# Nanobody variants against the GIY-YIG domain of UvrC

The target is the GIY-YIG domain of UvrABC system protein C from Helicobacter hepaticus.

Target sequence: TQSGIYQFFDNEDTLLYVGKAKNLKNRIKSYLSIENKHIVPKNNLSPRIALMVSQITRIHTLLTNNEQDALILENSLIKSLKPKYNI

Starting nanobody, numbered sequentially along the chain: EVQLVESGGGVVQPGGSLRLSCAASGFTLGLYIMYWYRQAAGIERELIASINIRGATRYVDSVKGRFTISRDNSENTMYLQMNSLRAEDTGLYYCAAFVPHDEEGKRYWGQGTLVTVSS

Predicted complex (target, then binder):
């Protein structure tokens, strides 16, 4: 698996959320699937998360060498950019 | 109760136009991603267009430039404007919504409206 961070953007390139994962593909699949190039939210998402996912138009991932680097990068992006859906 | 009702299908000649409507009740259409699917005979339903809650649209390549998805939140209705219709566009057209609930998110479907493109 590939660790790193993922970023969700809306159609105005606003960063909605940044997260980290040991397996980026599996983590992103917990939010959404891609059906014929369309974003389809997963069932059983909390209302806040479902609202976030319903705005996504672009997903960006950055691989890191290890989980610690992913954590550091994630924290830096949260602090600097204050994405709308990060707590 | 959540309900979606498609209308506006019919028979049209190649190169013609149709406008489909999807009237929603039981939920506010603009708060959820809305989708159009089509189903030709003998084929699985195909997602062809979507509009998200911010109004961002996506289309599959086969309809891009010819079809336009839109919505009117005051009428709680979504539309699909279909131009330059071709025989391969013939099929049953469905609207769909993903409407999450506390218990379970579900994708809700309409009954479909038939579009036939023939001379």
């Amino acid at each position: 698996t590939q660790s790193g961070i993922y970023q969700f953007f809306d159609n105005e390139d606003t960063l909605l959320y940044v997260g980290k994962a040991k397996n980026l593909k599996n983590r992103i699949k917990s939010y959404l699937s891609i059906e014929n190039k369309h974003i389809v939210p997963k069932n059983n998402l909390s209302p806040r998360i479902a609202l976030m996912v319903s705005q996504i138009t672009r997903i960006h991932t950055l691989l890191t060498n290890n989980e610690q680097d992913a954590l550091i990068l994630e924290n830096s992006l949260i602090k600097s950019l204050k994405p709308k859906y990060n707590i | 109760e959540v309900q979606l009702v498609e209308s506006g299908g019919g028979v049209v000649q190649p190169g013609g136009s149709l406008r489909l409507s999807c009237a929603a009740s039981g939920f506010t259409l603009g708060l959820y991603i809305m989708y159009w699917y089509r189903q030709a005979a003998g084929i699985e339903r195909e997602l062809i267009a979507s509009i998200n809650i911010r109004g961002a649209t996506r289309y599959v390549d086969s309809v891009k430039g010819r079809f336009t998805i839109s919505r009117d939140n005051s009428e709680n209705t979504m539309y699909l404007q279909m131009n330059s219709l071709r025989a391969e566009d013939t099929g049953l057209y469905y609207c769909a919504a993903f409407v999450p609930h506390d218990e379970e998110g579900k994708r809700y479907w309409g009954q479909g409206t038939l579009v036939t493109v023939s001379s």

All structures and outcomes here are computed predictions, and none has been tested by experiment.

## CDR2 and the start of CDR3

R54K, R58N and F98W: a better binder, by prediction. In CDR2, K54 keeps the salt bridge to target D10 and adds one to E12, while losing a hydrogen bond to Q55. N58 still bonds to the backbone of target K37 and trades T57 for contact with H38. In CDR3, W98 reaches target A50 and hydrogen-bonds to N43. No single change can be credited, and all three enter the running best.

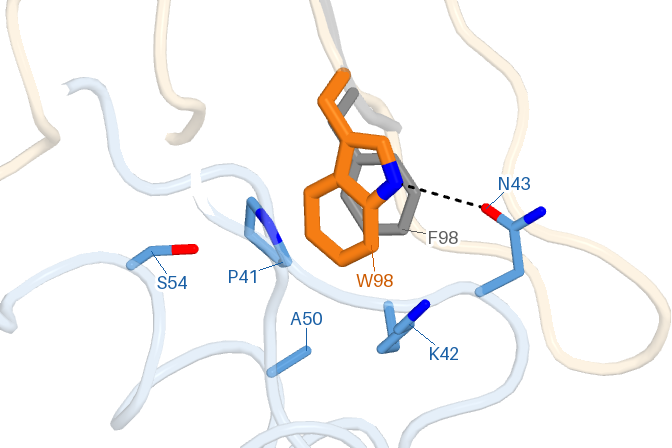
F98W beside target P41, K42, N43 and A50, with the old side chain gray, the new one orange and target residues blue. Throughout, dashed lines are the polar contacts of just the one model drawn; the text counts only contacts that most of the models share.

For the W98Y and P100I variant, the predicted strength of binding grows. Y98 stays against target P41, K42 and A50, and now hydrogen-bonds to the K42 backbone. Proline had no steady partner, whereas I100 meets target P47, A50 and L51, a nonpolar patch that plausibly suits it. Binder E104 gains contact with target N44, and G105 pairs its backbone with those of N44 and L45. Binder Y35 loses its bond to target I39, and binder S50 leaves target H38. Both changes are kept.

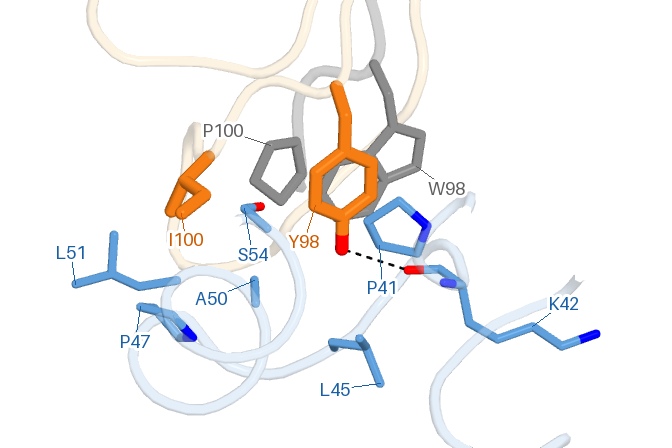
W98Y and P100I with target P41, K42, P47, A50 and L51.

## Contacts across the CDRs

The binder with Y35R and Y98T should bind the target far less avidly than the running best. Y35 in CDR1 rests on target V40, next to the P41 surface covered by Y98. Replacing both rings with a charged chain and a short polar one probably strips away that packing, though the variant cannot be placed reliably. Neither change is kept.

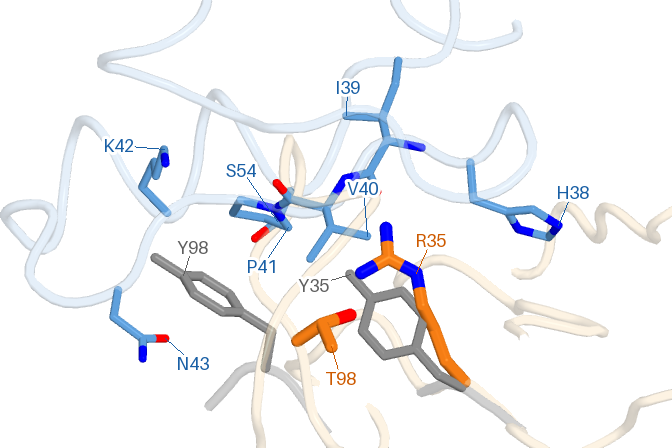
Y35R and Y98T laid onto the earlier design's pose, near target V40, P41 and K42.

K54T with G105T is a large predicted loss for binding, and is dropped. No dependable complex emerges. Threonine cannot reproduce K54's salt bridges to target D10 and E12, and its branched side chain may crowd the place where G105 meets target N44 and L45. Either could be responsible.

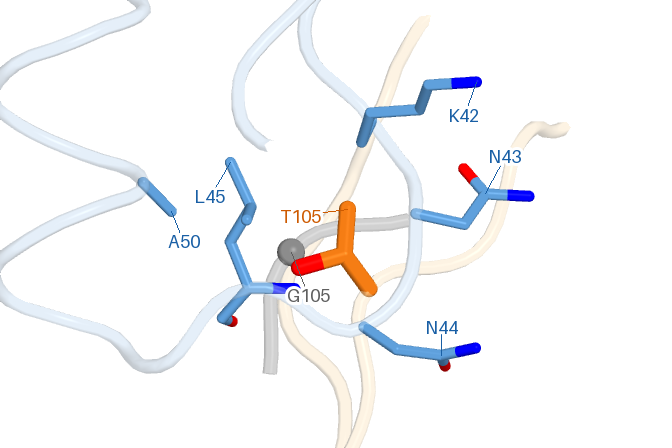
G105T laid onto the earlier design's pose, near target N44, L45 and A50.

A56G and R107K: a far worse binder in the prediction, with no trustworthy placement. A56 in CDR2 touches target N11, while R107 in CDR3 forms a salt bridge with target E35 and lies along V40. Glycine removes a methyl group, and lysine keeps the charge but lacks arginine's broad hydrogen-bonding head. Their effects cannot be separated, and both are discarded.

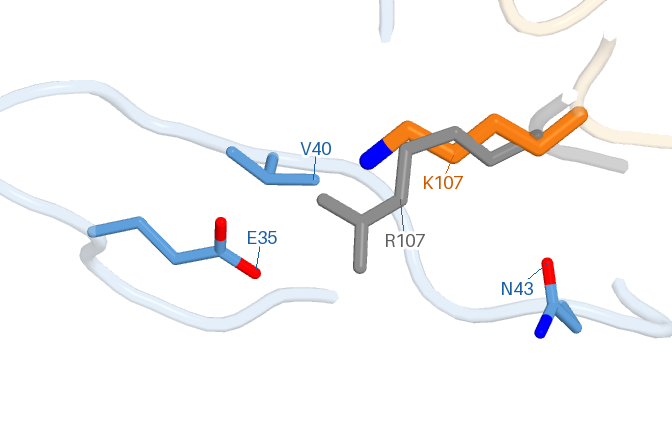
R107K with target E35, V40 and N43.

For the Y35D, I100V and E104R variant, the computed strength of binding shrinks sharply, so the running best stands. The new contacts are uncertain. Judging from the old ones, aspartate puts a charge beside nonpolar target V40, valine offers less to the P47 patch, and arginine reverses the charge next to N44.

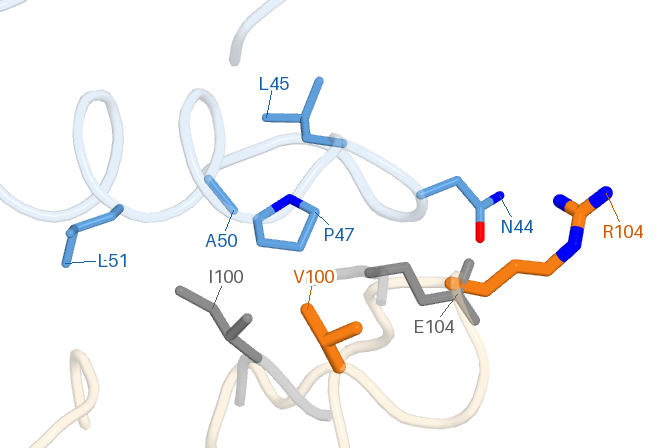
I100V and E104R laid onto the earlier design's pose, near target N44, P47, A50 and L51.

## The CDR3 loop and its neighbours

The binder with H101G should bind the target more avidly than the running best. H101 has no steady target contact, and G101 only grazes target P47, so contacts do not explain the gain. Glycine may let CDR3 bend more comfortably beside I100. This variant becomes the running best.

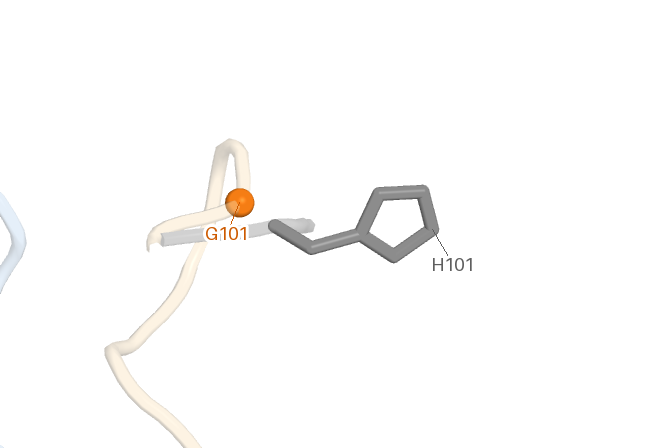
H101G, with no target residue close enough to be drawn.

R107Y is a large loss for modelled binding, and is not kept. Arginine pairs with target E35, and its backbone hydrogen-bonds to N43. Neutral tyrosine cannot make the salt bridge, which may be costly with the rest of the loop as it stands, but there is no reliable pose to confirm this.

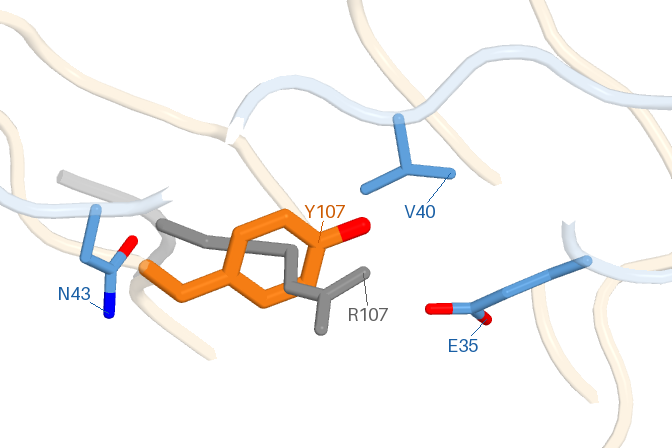
R107Y laid onto the earlier design's pose, near target E35, V40 and N43.

I33V and K54L: a far worse predicted binder, also set aside. I33 in CDR1 fits against target P41 and S54, where valine may fall short. In the current running best, K54 no longer shows its salt bridges and sits near the like charge of target K84, so its contacts give no clear reason for leucine to hurt. The variant's own placement is uncertain.

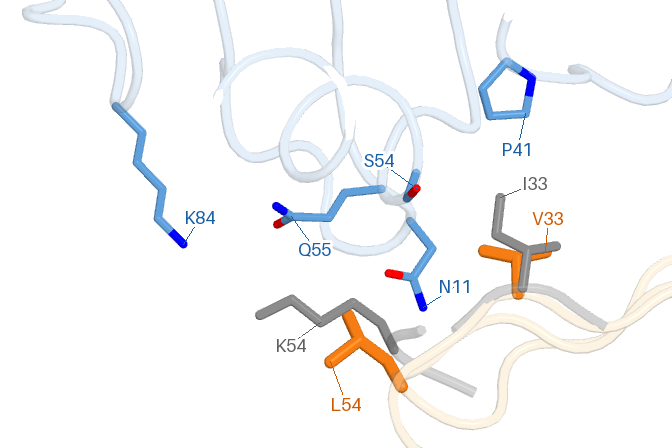
I33V and K54L laid onto the earlier design's pose, near target P41, S54, Q55 and K84.

For the I100R, E104I and G105E variant, the expected strength of binding shrinks greatly. No credible complex results, and nothing is carried forward. Arginine would bring charge to the nonpolar patch of target P47, A50 and L51. Isoleucine would replace a polar neighbour of target N44, and glutamate would add bulk where the backbones meet.

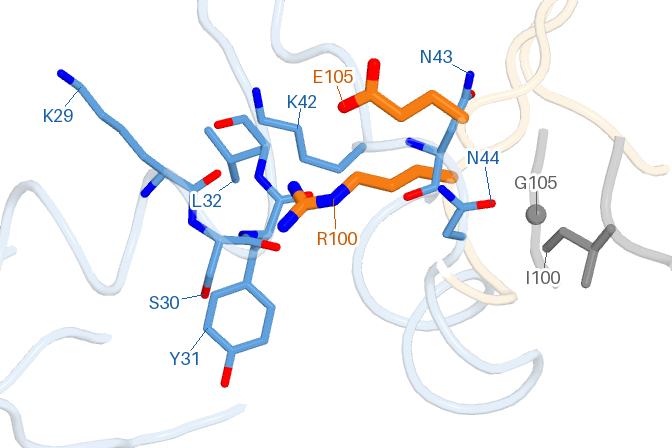
I100R and G105E laid onto the earlier design's pose, with target K29 to L32 and K42 to N44.

## The far side of CDR3

The binder with E103D should bind the target about as avidly as the running best. Both acids merely brush target L45, S46 and P47, so shortening the side chain probably has little to disturb. The running best retains E103.

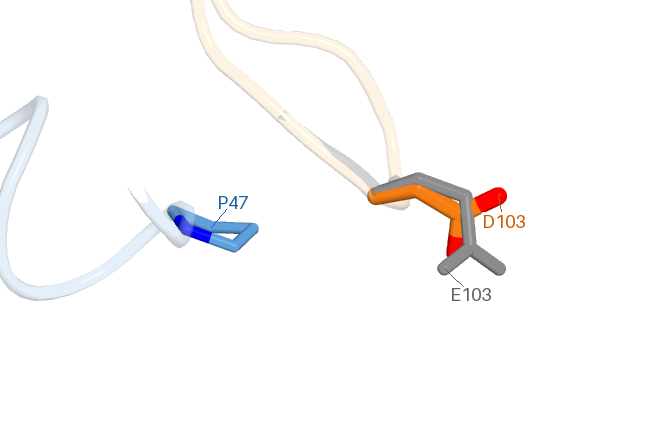
E103D beside target P47.

E103D with G105A and R107Y is a large computed loss for binding, and is rejected. The variant has no reliable pose. R107Y, which removes the salt bridge to target E35, is similarly damaging alone and could account for this result. That leaves little to learn here about alanine beside target N44 and L45.

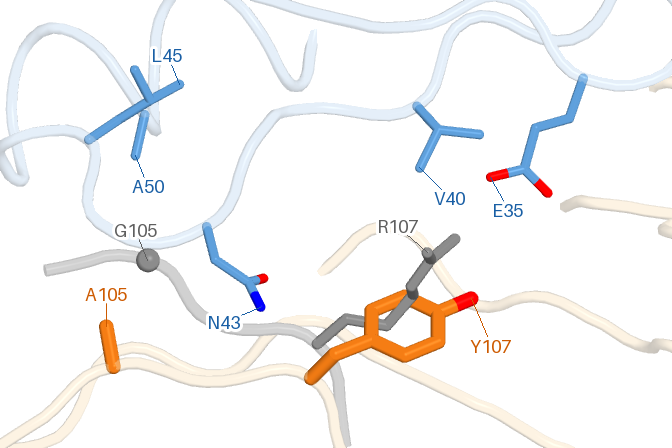
G105A and R107Y laid onto the earlier design's pose, near target E35, V40, N43 and L45.

I53L and G105S: essentially no change in predicted binding. In CDR2, leucine covers target S54 and Q55 as isoleucine does. S105 loses glycine's backbone bonds to target N44 and L45 and only skims that loop. Elsewhere, binder K54 moves away from target K84 and regains its salt bridge to E12, which may compensate. Neither change is adopted.

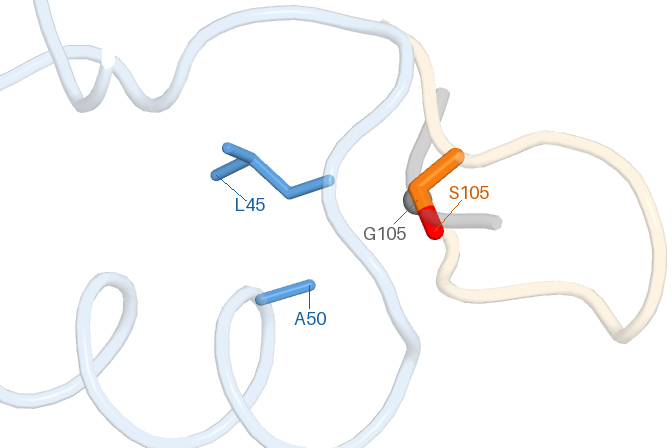
G105S beside target L45 and A50.

For the G105A variant, the modelled strength of binding shrinks. Alanine preserves the backbone bonds to target N44 and L45, and binder D61 and K106 even gain contacts with target K37 and N43, respectively. The contacts do not explain the loss, although the added methyl might strain this loop arrangement. G105 stays.

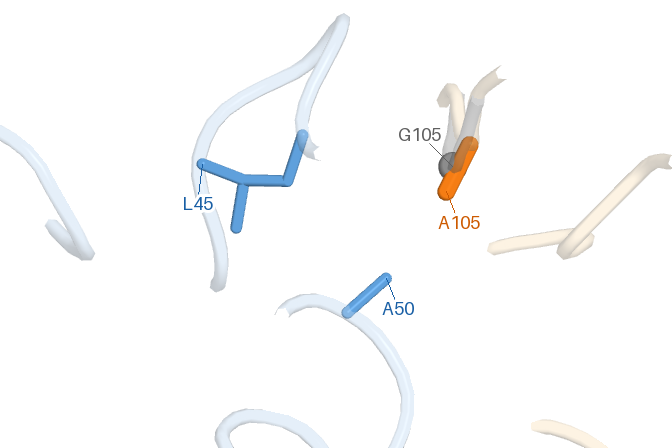
G105A beside target L45 and A50.

The binder with E103D and R107Y should bind the target far less avidly than the running best. Its position on the target is unresolved. Since E103D alone is neutral, the likely cause is again the replacement of the arginine facing target E35, which a shorter acid at 103 does not offset. The pair is dropped.

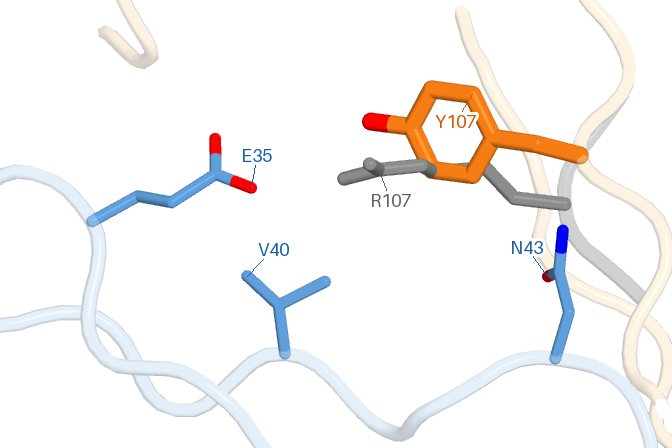
R107Y laid onto the earlier design's pose, beside target E35, V40 and N43.

D102W with E104L is a large predicted loss for binding. D102 lightly touches target P47, and E104 leans on target N44. Swapping both acids for bulky nonpolar residues may reshape CDR3, but without a dependable complex the cause stays open. The running best is unchanged.

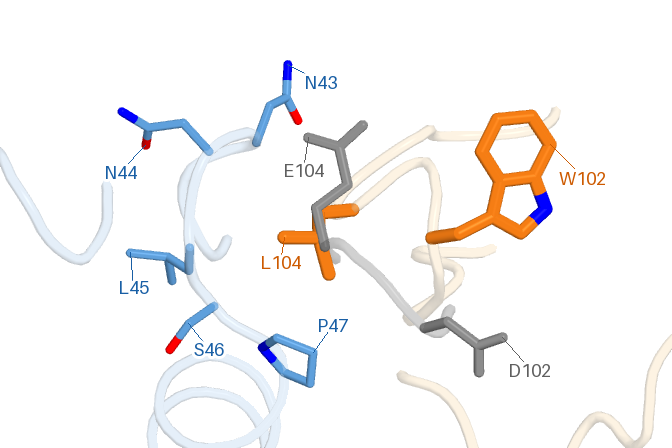
D102W and E104L with target N43 to P47.

D102R, E104T and R107Y: about the same predicted binding. Here Y107 settles against target V40, P41 and N43 and hydrogen-bonds to the P41 backbone, in place of the E35 salt bridge. T104 contacts target L45 as well as N44, while R102, like the aspartate, only grazes P47. Binder Y35 bonds to the target I39 backbone, and binder D61 pairs with target K37. One or both companion changes apparently let the loop accommodate tyrosine. With no net gain, the variant is not adopted.

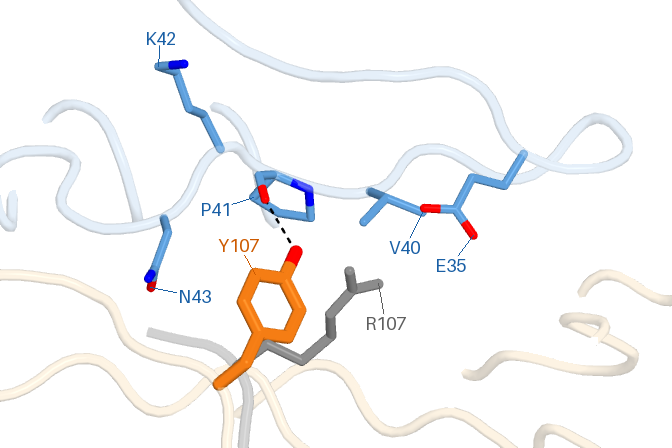
R107Y with target E35, V40, P41 and N43.

## The whole interface

The best design overall carries R54K, R58N, F98Y, P100I and H101G. It is predicted to bind far better than the start, with a confidently modelled interface.

Final sequence: EVQLVESGGGVVQPGGSLRLSCAASGFTLGLYIMYWYRQAAGIERELIASINIKGATNYVDSVKGRFTISRDNSENTMYLQMNSLRAEDTGLYYCAAYVIGDEEGKRYWGQGTLVTVSS

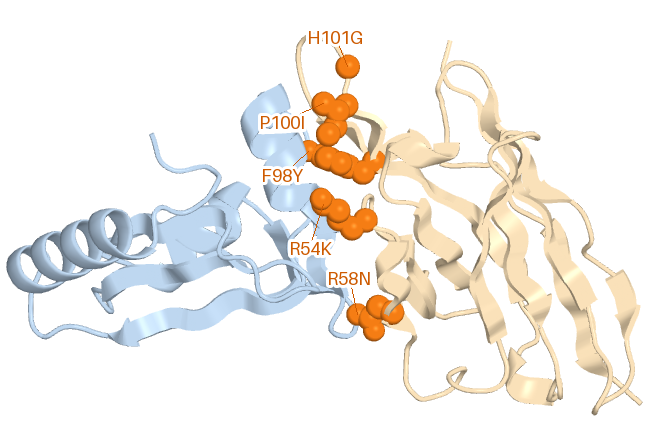
The final complex, with the target pale blue, the binder pale orange and side chains that differ from the start as orange spheres.

The predictions favor a binder whose CDR3 follows the target from P41 to L51. They prefer a hydrogen-bonding aromatic at binder position 98 together with a branched nonpolar residue at 100, which covers target P47, A50 and L51. Glycine is favored at 101, perhaps for loop shape, and is the safest choice at 105, although serine is tolerated alongside I53L. Arginine at 107 supplies a partner for target E35, while position 103 accepts either acid.

Around this core, binder I33 and Y35 cover target P41 and V40. Binder Y37, L47 and V60 in the framework, with N58 in CDR2, hold target E35 to H38, though those framework positions remain untested.

The predictions disfavor G105A alone, and R107Y except in the company of D102R and E104T. They also argue against shrinking or charging the residues that cover the target's nonpolar surfaces, at binder positions 33, 35, 98 and 100, with the caution that this evidence comes entirely from combined changes.